The target was a BolA family transcriptional regulator from a Rhodobiaceae bacterium.

Target sequence: MTQVCQIIEQKLRDTYTPQYLHISDESHLHAGHSGARPEGETHFRVHMVAALFDAMNRIDRQRHVLDCLADELQGPVHALALKLQSPKEAEKT

Starting nanobody, numbered sequentially rather than by an antibody scheme: QVQLQESGGGLVQAGGSLRLSCAASGSISSSSIMGWYRQAPGKQREFVAISLSSKEYLAGSVKGRFTISRDNAKNTVYLQMNSLEPEDTAVYYCNVLSRGKPYWGQGTQVTVSA

Predicted starting complex, target first:
Amino acid sequence: MTQVCQIIEQKLRDTYTPQYLHISDESHLHAGHSGARPEGETHFRVHMVAALFDAMNRIDRQRHVLDCLADELQGPVHALALKLQSPKEAEKT
Amino acid sequence: QVQLQESGGGLVQAGGSLRLSCAASGSISSSSIMGWYRQAPGKQREFVAISLSSKEYLAGSVKGRFTISRDNAKNTVYLQMNSLEPEDTAVYYCNVLSRGKPYWGQGTQVTVSA
């Protein structure tokens, strides 16, 4: 069941044209805790590398992504962990 | 819900200037993120400029040549393009990120001849 994950991926790819995008559903690590659902898709980790981030400070990167995914955060997604890098930053890792 | 109308594209000689406009209608706030992207034939769409809060961000390839500005009273974002080069040839798209949804215009063609 990846319908929420597919929505997140489509929005991020459409908006950022990322060089790298990895989305992990971590809902199983929170099963039985507040915010978890039986079908999952409530807790995500996103690692994204996008050229747009070369121009932006880290706070504005996070704000931009949270605005992009606001519908999901107001709905099924309870937690979203973000690692947002420019291509230059990703090369140094 | 949000409708975007780009204008100002066209054919121009290298070294010339164009000004693109994008008027947004519908329910947007002055805090919405507005910007410009472009797509050349056979390439992925790329970021050009964003107006975010009171800040402007531009892609490195257009810094010093392009300027983004915004008129919140008219819900309009502008892209002033100076010193145009043939590699600036692309369809330019207006983008608004409003209340969790990205909205895109239909695009306006900019062609820069050598």

All structures and binding outcomes here were computed, and none was tested by experiment.

## Trial 1: Y57N

Y57N, in the binder's CDR2, was predicted to be neutral relative to the starting design, the initial reference. The tyrosine had packed against target A55, M56 and D60 and hydrogen-bonded to D60. In a shifted pose, the asparagine instead met target D54 and hydrogen-bonded to the backbone of target A51. Binder R45 lost its salt bridge to target D14, but new packing elsewhere may have compensated. The reference was kept.

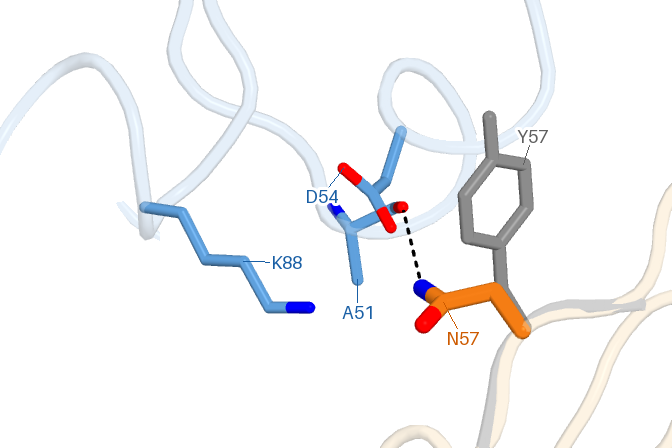
Y57N near target A51 and D54, with the old binder laid onto the new pose, the old side chain gray, the new one orange and target residues blue. These views use one predicted model apiece and draw its polar contacts as dashes; the description keeps to bonds found in a majority of the models.

## Trial 2: Y57R

Y57R was predicted to impair binding and was discarded. No reliable pose emerged, so the arginine's contacts were unknown. Although it might have paired with target D60, binder K55 already did so, and another positive charge may have been poorly accommodated.

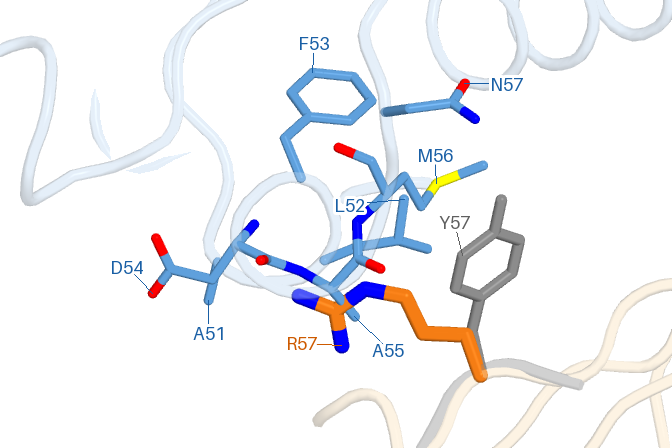
Y57R laid onto the earlier pose, near target D54, A55 and M56.

## Trial 3: I33V

With I33V, in CDR1, predicted binding was unchanged, and the reference stood. Isoleucine had rested against target H64 and D67, whereas the shorter valine only grazed them. That hydrophobic packing on polar residues apparently contributed little.

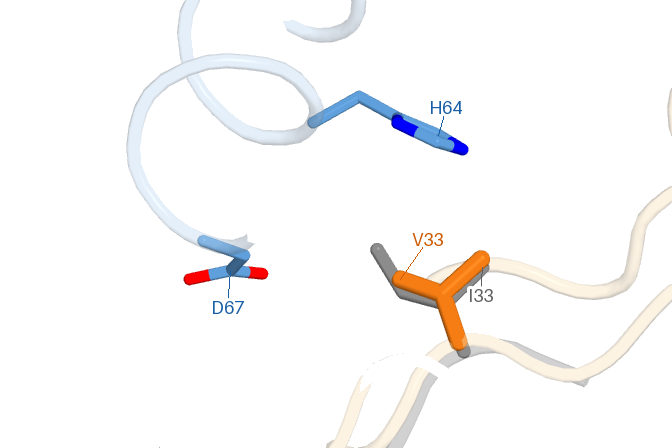
I33V beside target H64 and D67.

## Trial 4: I33T

I33T was likewise predicted to be neutral and was not retained. Threonine kept the packing on target H64 but not on D67. Elsewhere, binder I50 gained contact with target M56, while binder Y37 lost target L52. Position 33 thus seemed to tolerate a smaller, polar residue.

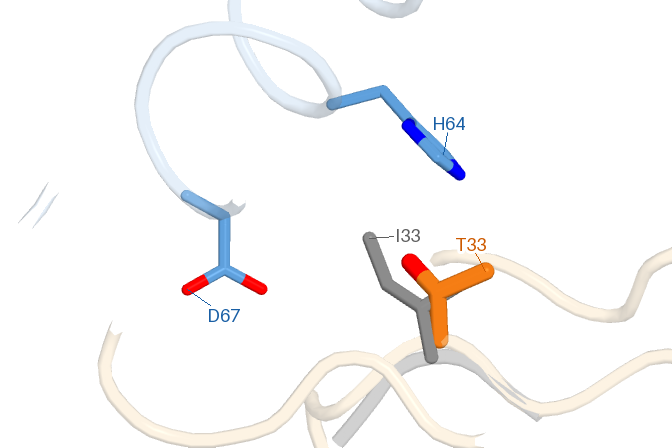
I33T beside target H64 and D67.

## Trial 5: L52Y, G100R and P102S

Together, L52Y in CDR2 and G100R and P102S in CDR3 were predicted to destabilize the complex, and they were dropped. In the reference, binder L52 packed on target D60 and R63, the G100 backbone hydrogen-bonded to target K11, and P102 lay just within reach of target T15. The variant could not be placed with confidence. An arginine near K11 might have been repelled, but no mutation could be singled out.

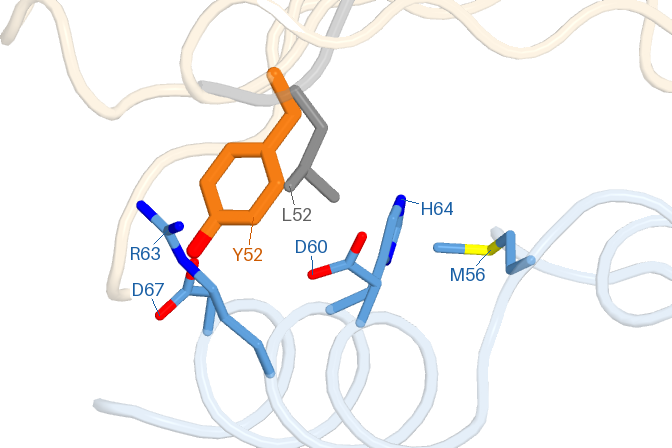
L52Y laid onto the earlier pose, near target D60, R63 and H64.

## Trial 6: Y57K

Y57K was computed to be unfavorable, leaving the reference in place. Like arginine, lysine gave no dependable pose to replace the tyrosine's contacts with target A55, M56 and D60. Since uncharged asparagine had been tolerated, positive charge was a likelier problem than loss of the ring.

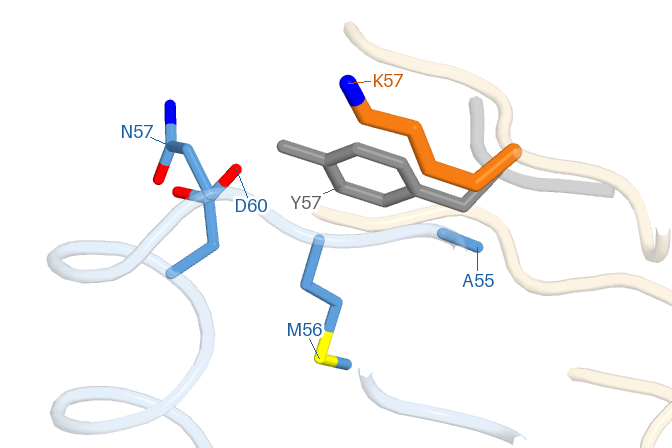
Y57K near target A55, M56 and D60.

## Trial 7: I33S, S53R and R99N

The combination of I33S, S53R and R99N was predicted to improve binding and became the reference. Binder S33 replaced the isoleucine's packing with a hydrogen bond to target H64. In CDR2, R53 gave up the serine's hydrogen bond to target R63 and packed against that residue despite their like charges. CDR3 position 99 remained in only faint contact with target D71. The bond to H64 was a plausible source of the gain, although no mutation was tested alone.

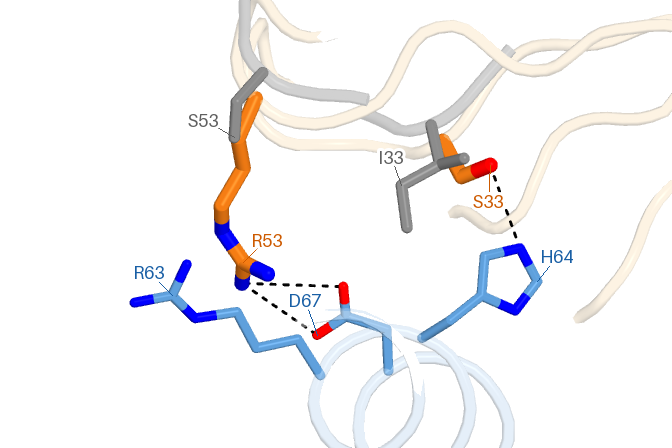
I33S and S53R beside target R63, H64 and D67.

## Trial 8: S31V, I50V and G100D

Predicted binding was reduced by S31V, I50V and G100D, and none was carried forward. Binder position 31 lost its slight contact with target D67, and shortening I50 removed its packing on target L52. D100 lacked the glycine's backbone hydrogen bond to target K11 and only brushed target A70, D71 and Q74. Either lost packing or an acid near D71 could have contributed, and a new contact between binder W104 and target T15 apparently did not compensate.

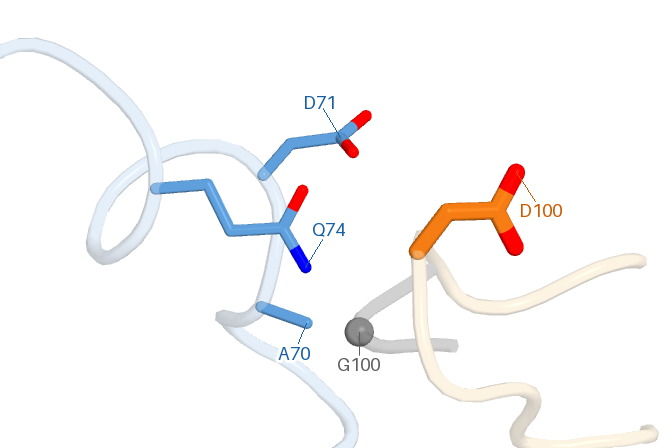
G100D near target A70, D71 and Q74, with the old binder laid onto the new pose.

## Trial 9: Y57W

Y57W was predicted to be neutral, so tyrosine stayed. Tryptophan covered the same target residues, A55, M56 and D60, without the hydrogen bond to D60. Binder Y37 gained a hydrogen bond to the backbone of target T15, and binder R53 left target R63. As with asparagine, the bond from position 57 to D60 appeared dispensable.

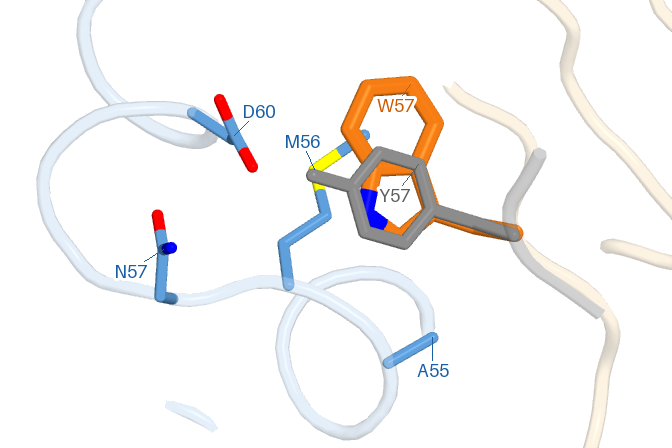
Y57W against target A55, M56 and D60.

## Trial 10: L58F

L58F, in CDR2, left predicted binding unchanged and was set aside. Both leucine and phenylalanine scarcely reached target A55, so the ring probably had little to bury. Binder R53 again stopped packing on target R63, at no evident cost.

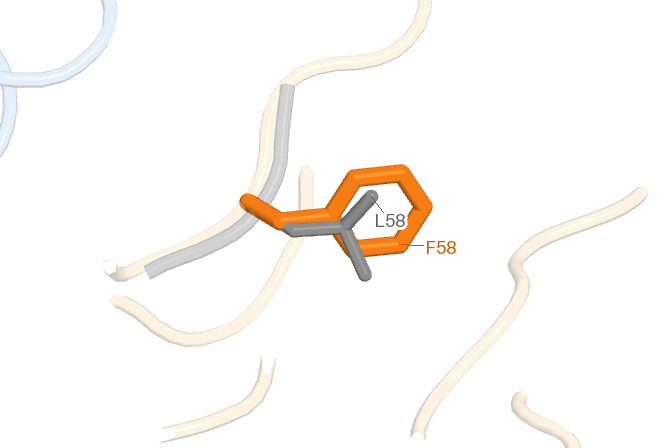
L58F, with no target residue close enough to be drawn.

## Trial 11: K55Y

K55Y, also in CDR2, was predicted to be deleterious, and lysine was retained. Binder K55 had formed a salt bridge with target D60 while lying near the like-charged target R63. Tyrosine could not provide that ion pair, and its pose was uncertain. The attraction to D60 seemed to outweigh any repulsion from R63.

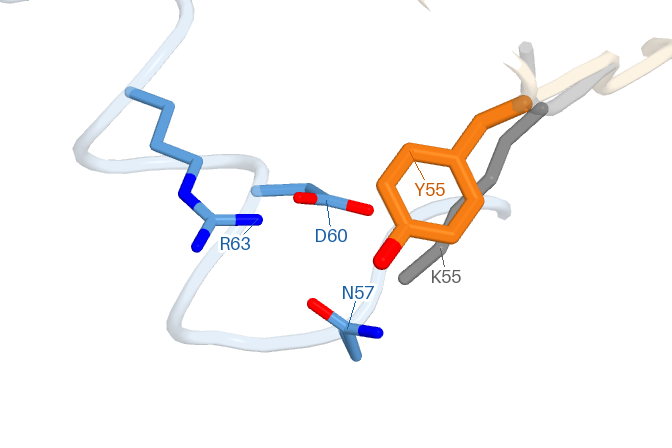
K55Y laid onto the earlier pose, near target N57, D60 and R63.

## Trial 12: R53S, L97G and G100N

R53S, L97G and G100N together were computed to be strongly unfavorable and were rejected. The reference had binder R53 against target R63, L97 of CDR3 against target H64 and C68, and the G100 backbone bonded to target K11. No trustworthy pose remained. Removing the leucine side chain may have left a gap, but the other mutations could have shared the cost.

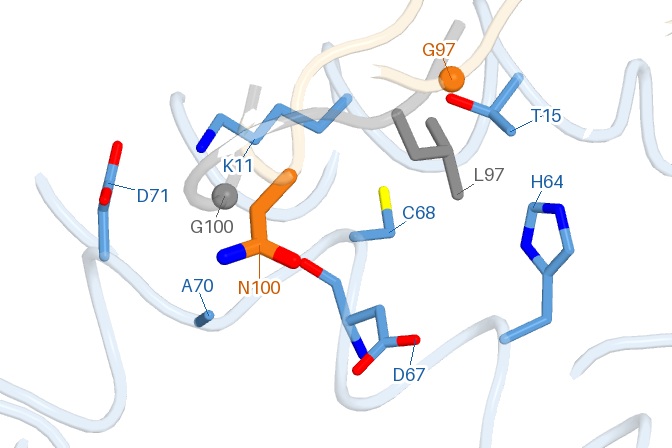
G100N and L97G near target K11, H64, D67 and C68.

## Trial 13: P102D

P102D was predicted to destabilize the complex and was not adopted. The proline had packed on target K11, whereas the aspartate variant had no well-defined pose. Although K11 offered an opposite charge, target D14 was also nearby and may have repelled the new carboxylate.

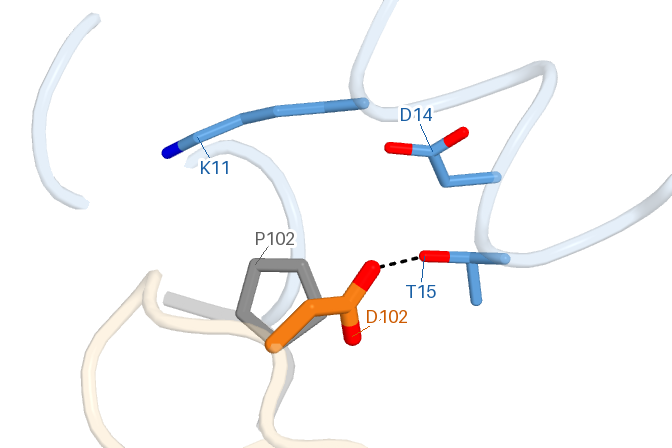
P102D near target K11, D14 and T15.

## Trial 14: L52W

L52W was predicted to be beneficial and gave a new reference. In the preceding reference, binder L52 packed only on target H64. The tryptophan spanned target M56, D60, R63 and H64, and its broad ring probably filled this surface better. Binder S33 also gained packing on H64, and binder Y37 hydrogen-bonded to the target T15 backbone, while binder Q44 and R53 lost contact with target T17 and R63, respectively.

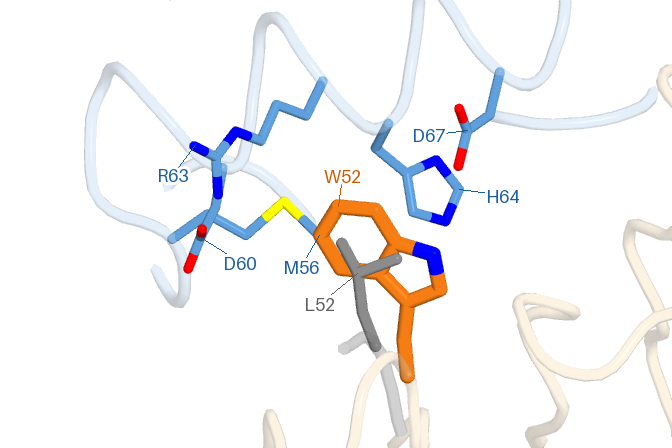
L52W against target M56, D60, R63 and H64.

## Trial 15: P102T

Predicted binding was improved by P102T, which joined the reference. Proline now only skimmed target K11, D14 and T15, whereas threonine both packed on T15 and hydrogen-bonded to it. Its hydroxyl offered a polar partner without the charge of aspartate, which could explain their different outcomes. Binder L97 also gained packing on target D67, and binder R53 returned to the vicinity of target R63.

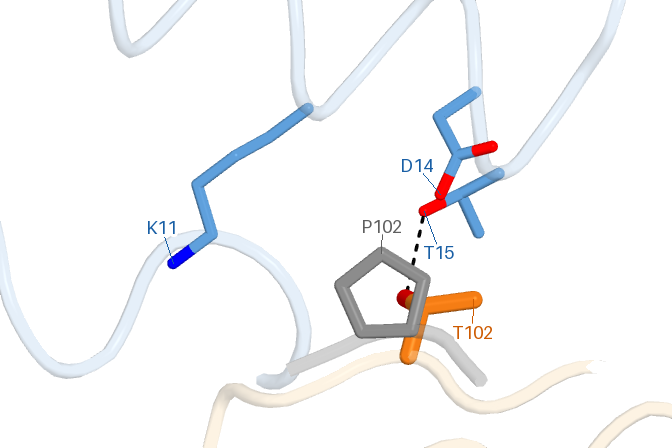
P102T beside target K11, D14 and T15.

## Trial 16: S33F, I50V and T102E

S33F, I50V and T102E were predicted to impair binding severely, and the reference was kept. They removed the binder hydroxyls bonded to target H64 and T15 and shortened the side chain packed on target L52. The variant's pose was unresolved. Crowding by phenylalanine or repulsion between glutamate and target D14 was plausible, but the effects could not be separated.

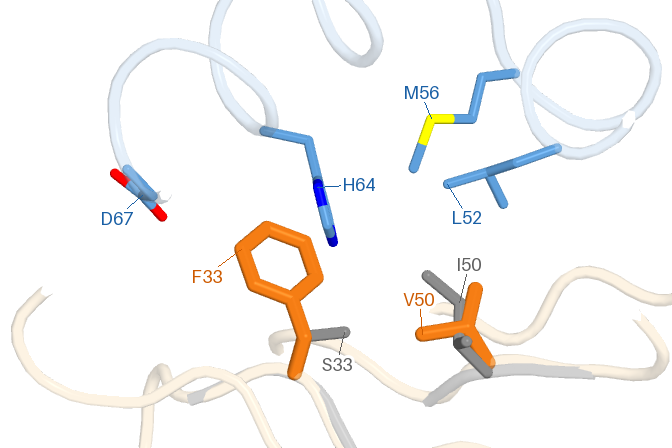
S33F and I50V laid onto the earlier pose, near target L52, M56, H64 and D67.

## Trial 17: W52F, R53G and K101R

The set W52F, R53G and K101R was computed to be unfavorable and was discarded. Binder F52 still packed on target M56, R63 and H64 but no longer on D60. G53 lost the arginine's packing on target R63 and its salt bridge to target D67, and binder F47 lost contact with target A51. Since R101 in CDR3 preserved the lysine's salt bridge to target D71, the CDR2 mutations were the likelier causes.

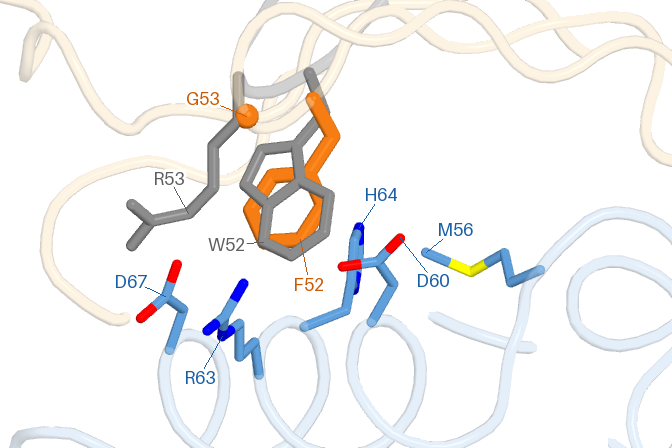
W52F and R53G near target M56, D60, R63, H64 and D67.

## Trial 18: L97F

L97F was predicted to be strongly deleterious, so leucine stayed. Phenylalanine packed on the same target residues, D67 and C68, but binder K101 lost its salt bridge to target D71. The ring may have disturbed CDR3, although the contacts did not fully explain so large an effect.

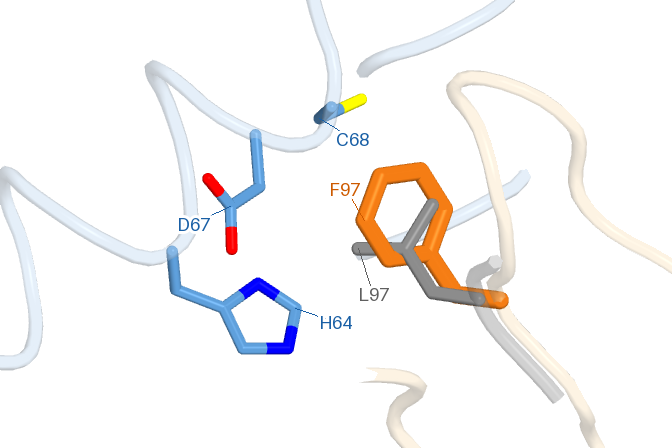
L97F beside target H64, D67 and C68.

## The final design and the target's preferences

The best design was the reference from trial 15, carrying I33S, L52W, S53R, R99N and P102T. Its interface was modelled with confidence, and its predicted binding was greatly improved over the start.

Final sequence: QVQLQESGGGLVQAGGSLRLSCAASGSISSSSSMGWYRQAPGKQREFVAISWRSKEYLAGSVKGRFTISRDNAKNTVYLQMNSLEPEDTAVYYCNVLSNGKTYWGQGTQVTVSA

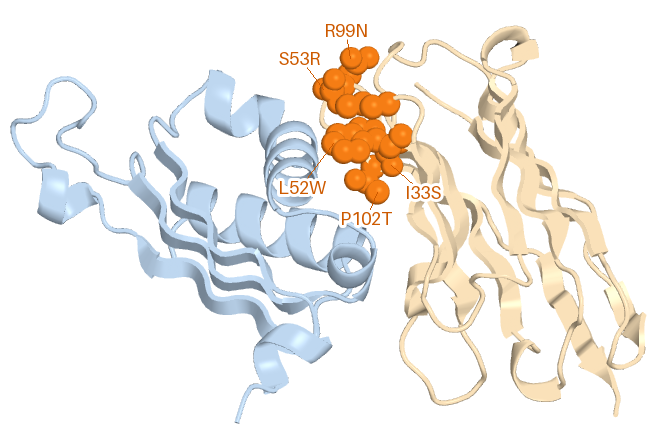
The final complex, with the target pale blue, the binder pale orange and the side chains that differ from the start as orange spheres.

Against the largely helical surface spanning target M56 to D71, the predictions favored tryptophan at binder position 52, leucine at 97 on target D67 and C68, and a lysine at 55 paired with target D60. Binder R53 and K101 formed further salt bridges to target D67 and D71, and S33 hydrogen-bonded to target H64, although the separate value of these three residues was not established. Near target K11 to T15, the predictions favored threonine at binder position 102, alongside hydrogen bonds from binder Y37, W104 and the G100 backbone. Binder F47 and I50 supplied hydrophobic packing on target L52, while position 57 accepted tyrosine, tryptophan or, with a shifted pose, asparagine.

The predictions disfavored a positive charge at binder position 57, tyrosine at 55, aspartate at 102 and especially phenylalanine at 97. Every variant that replaced G100 or shortened I50 also had reduced predicted binding, but always in company with other mutations, so the case for keeping those residues was less certain.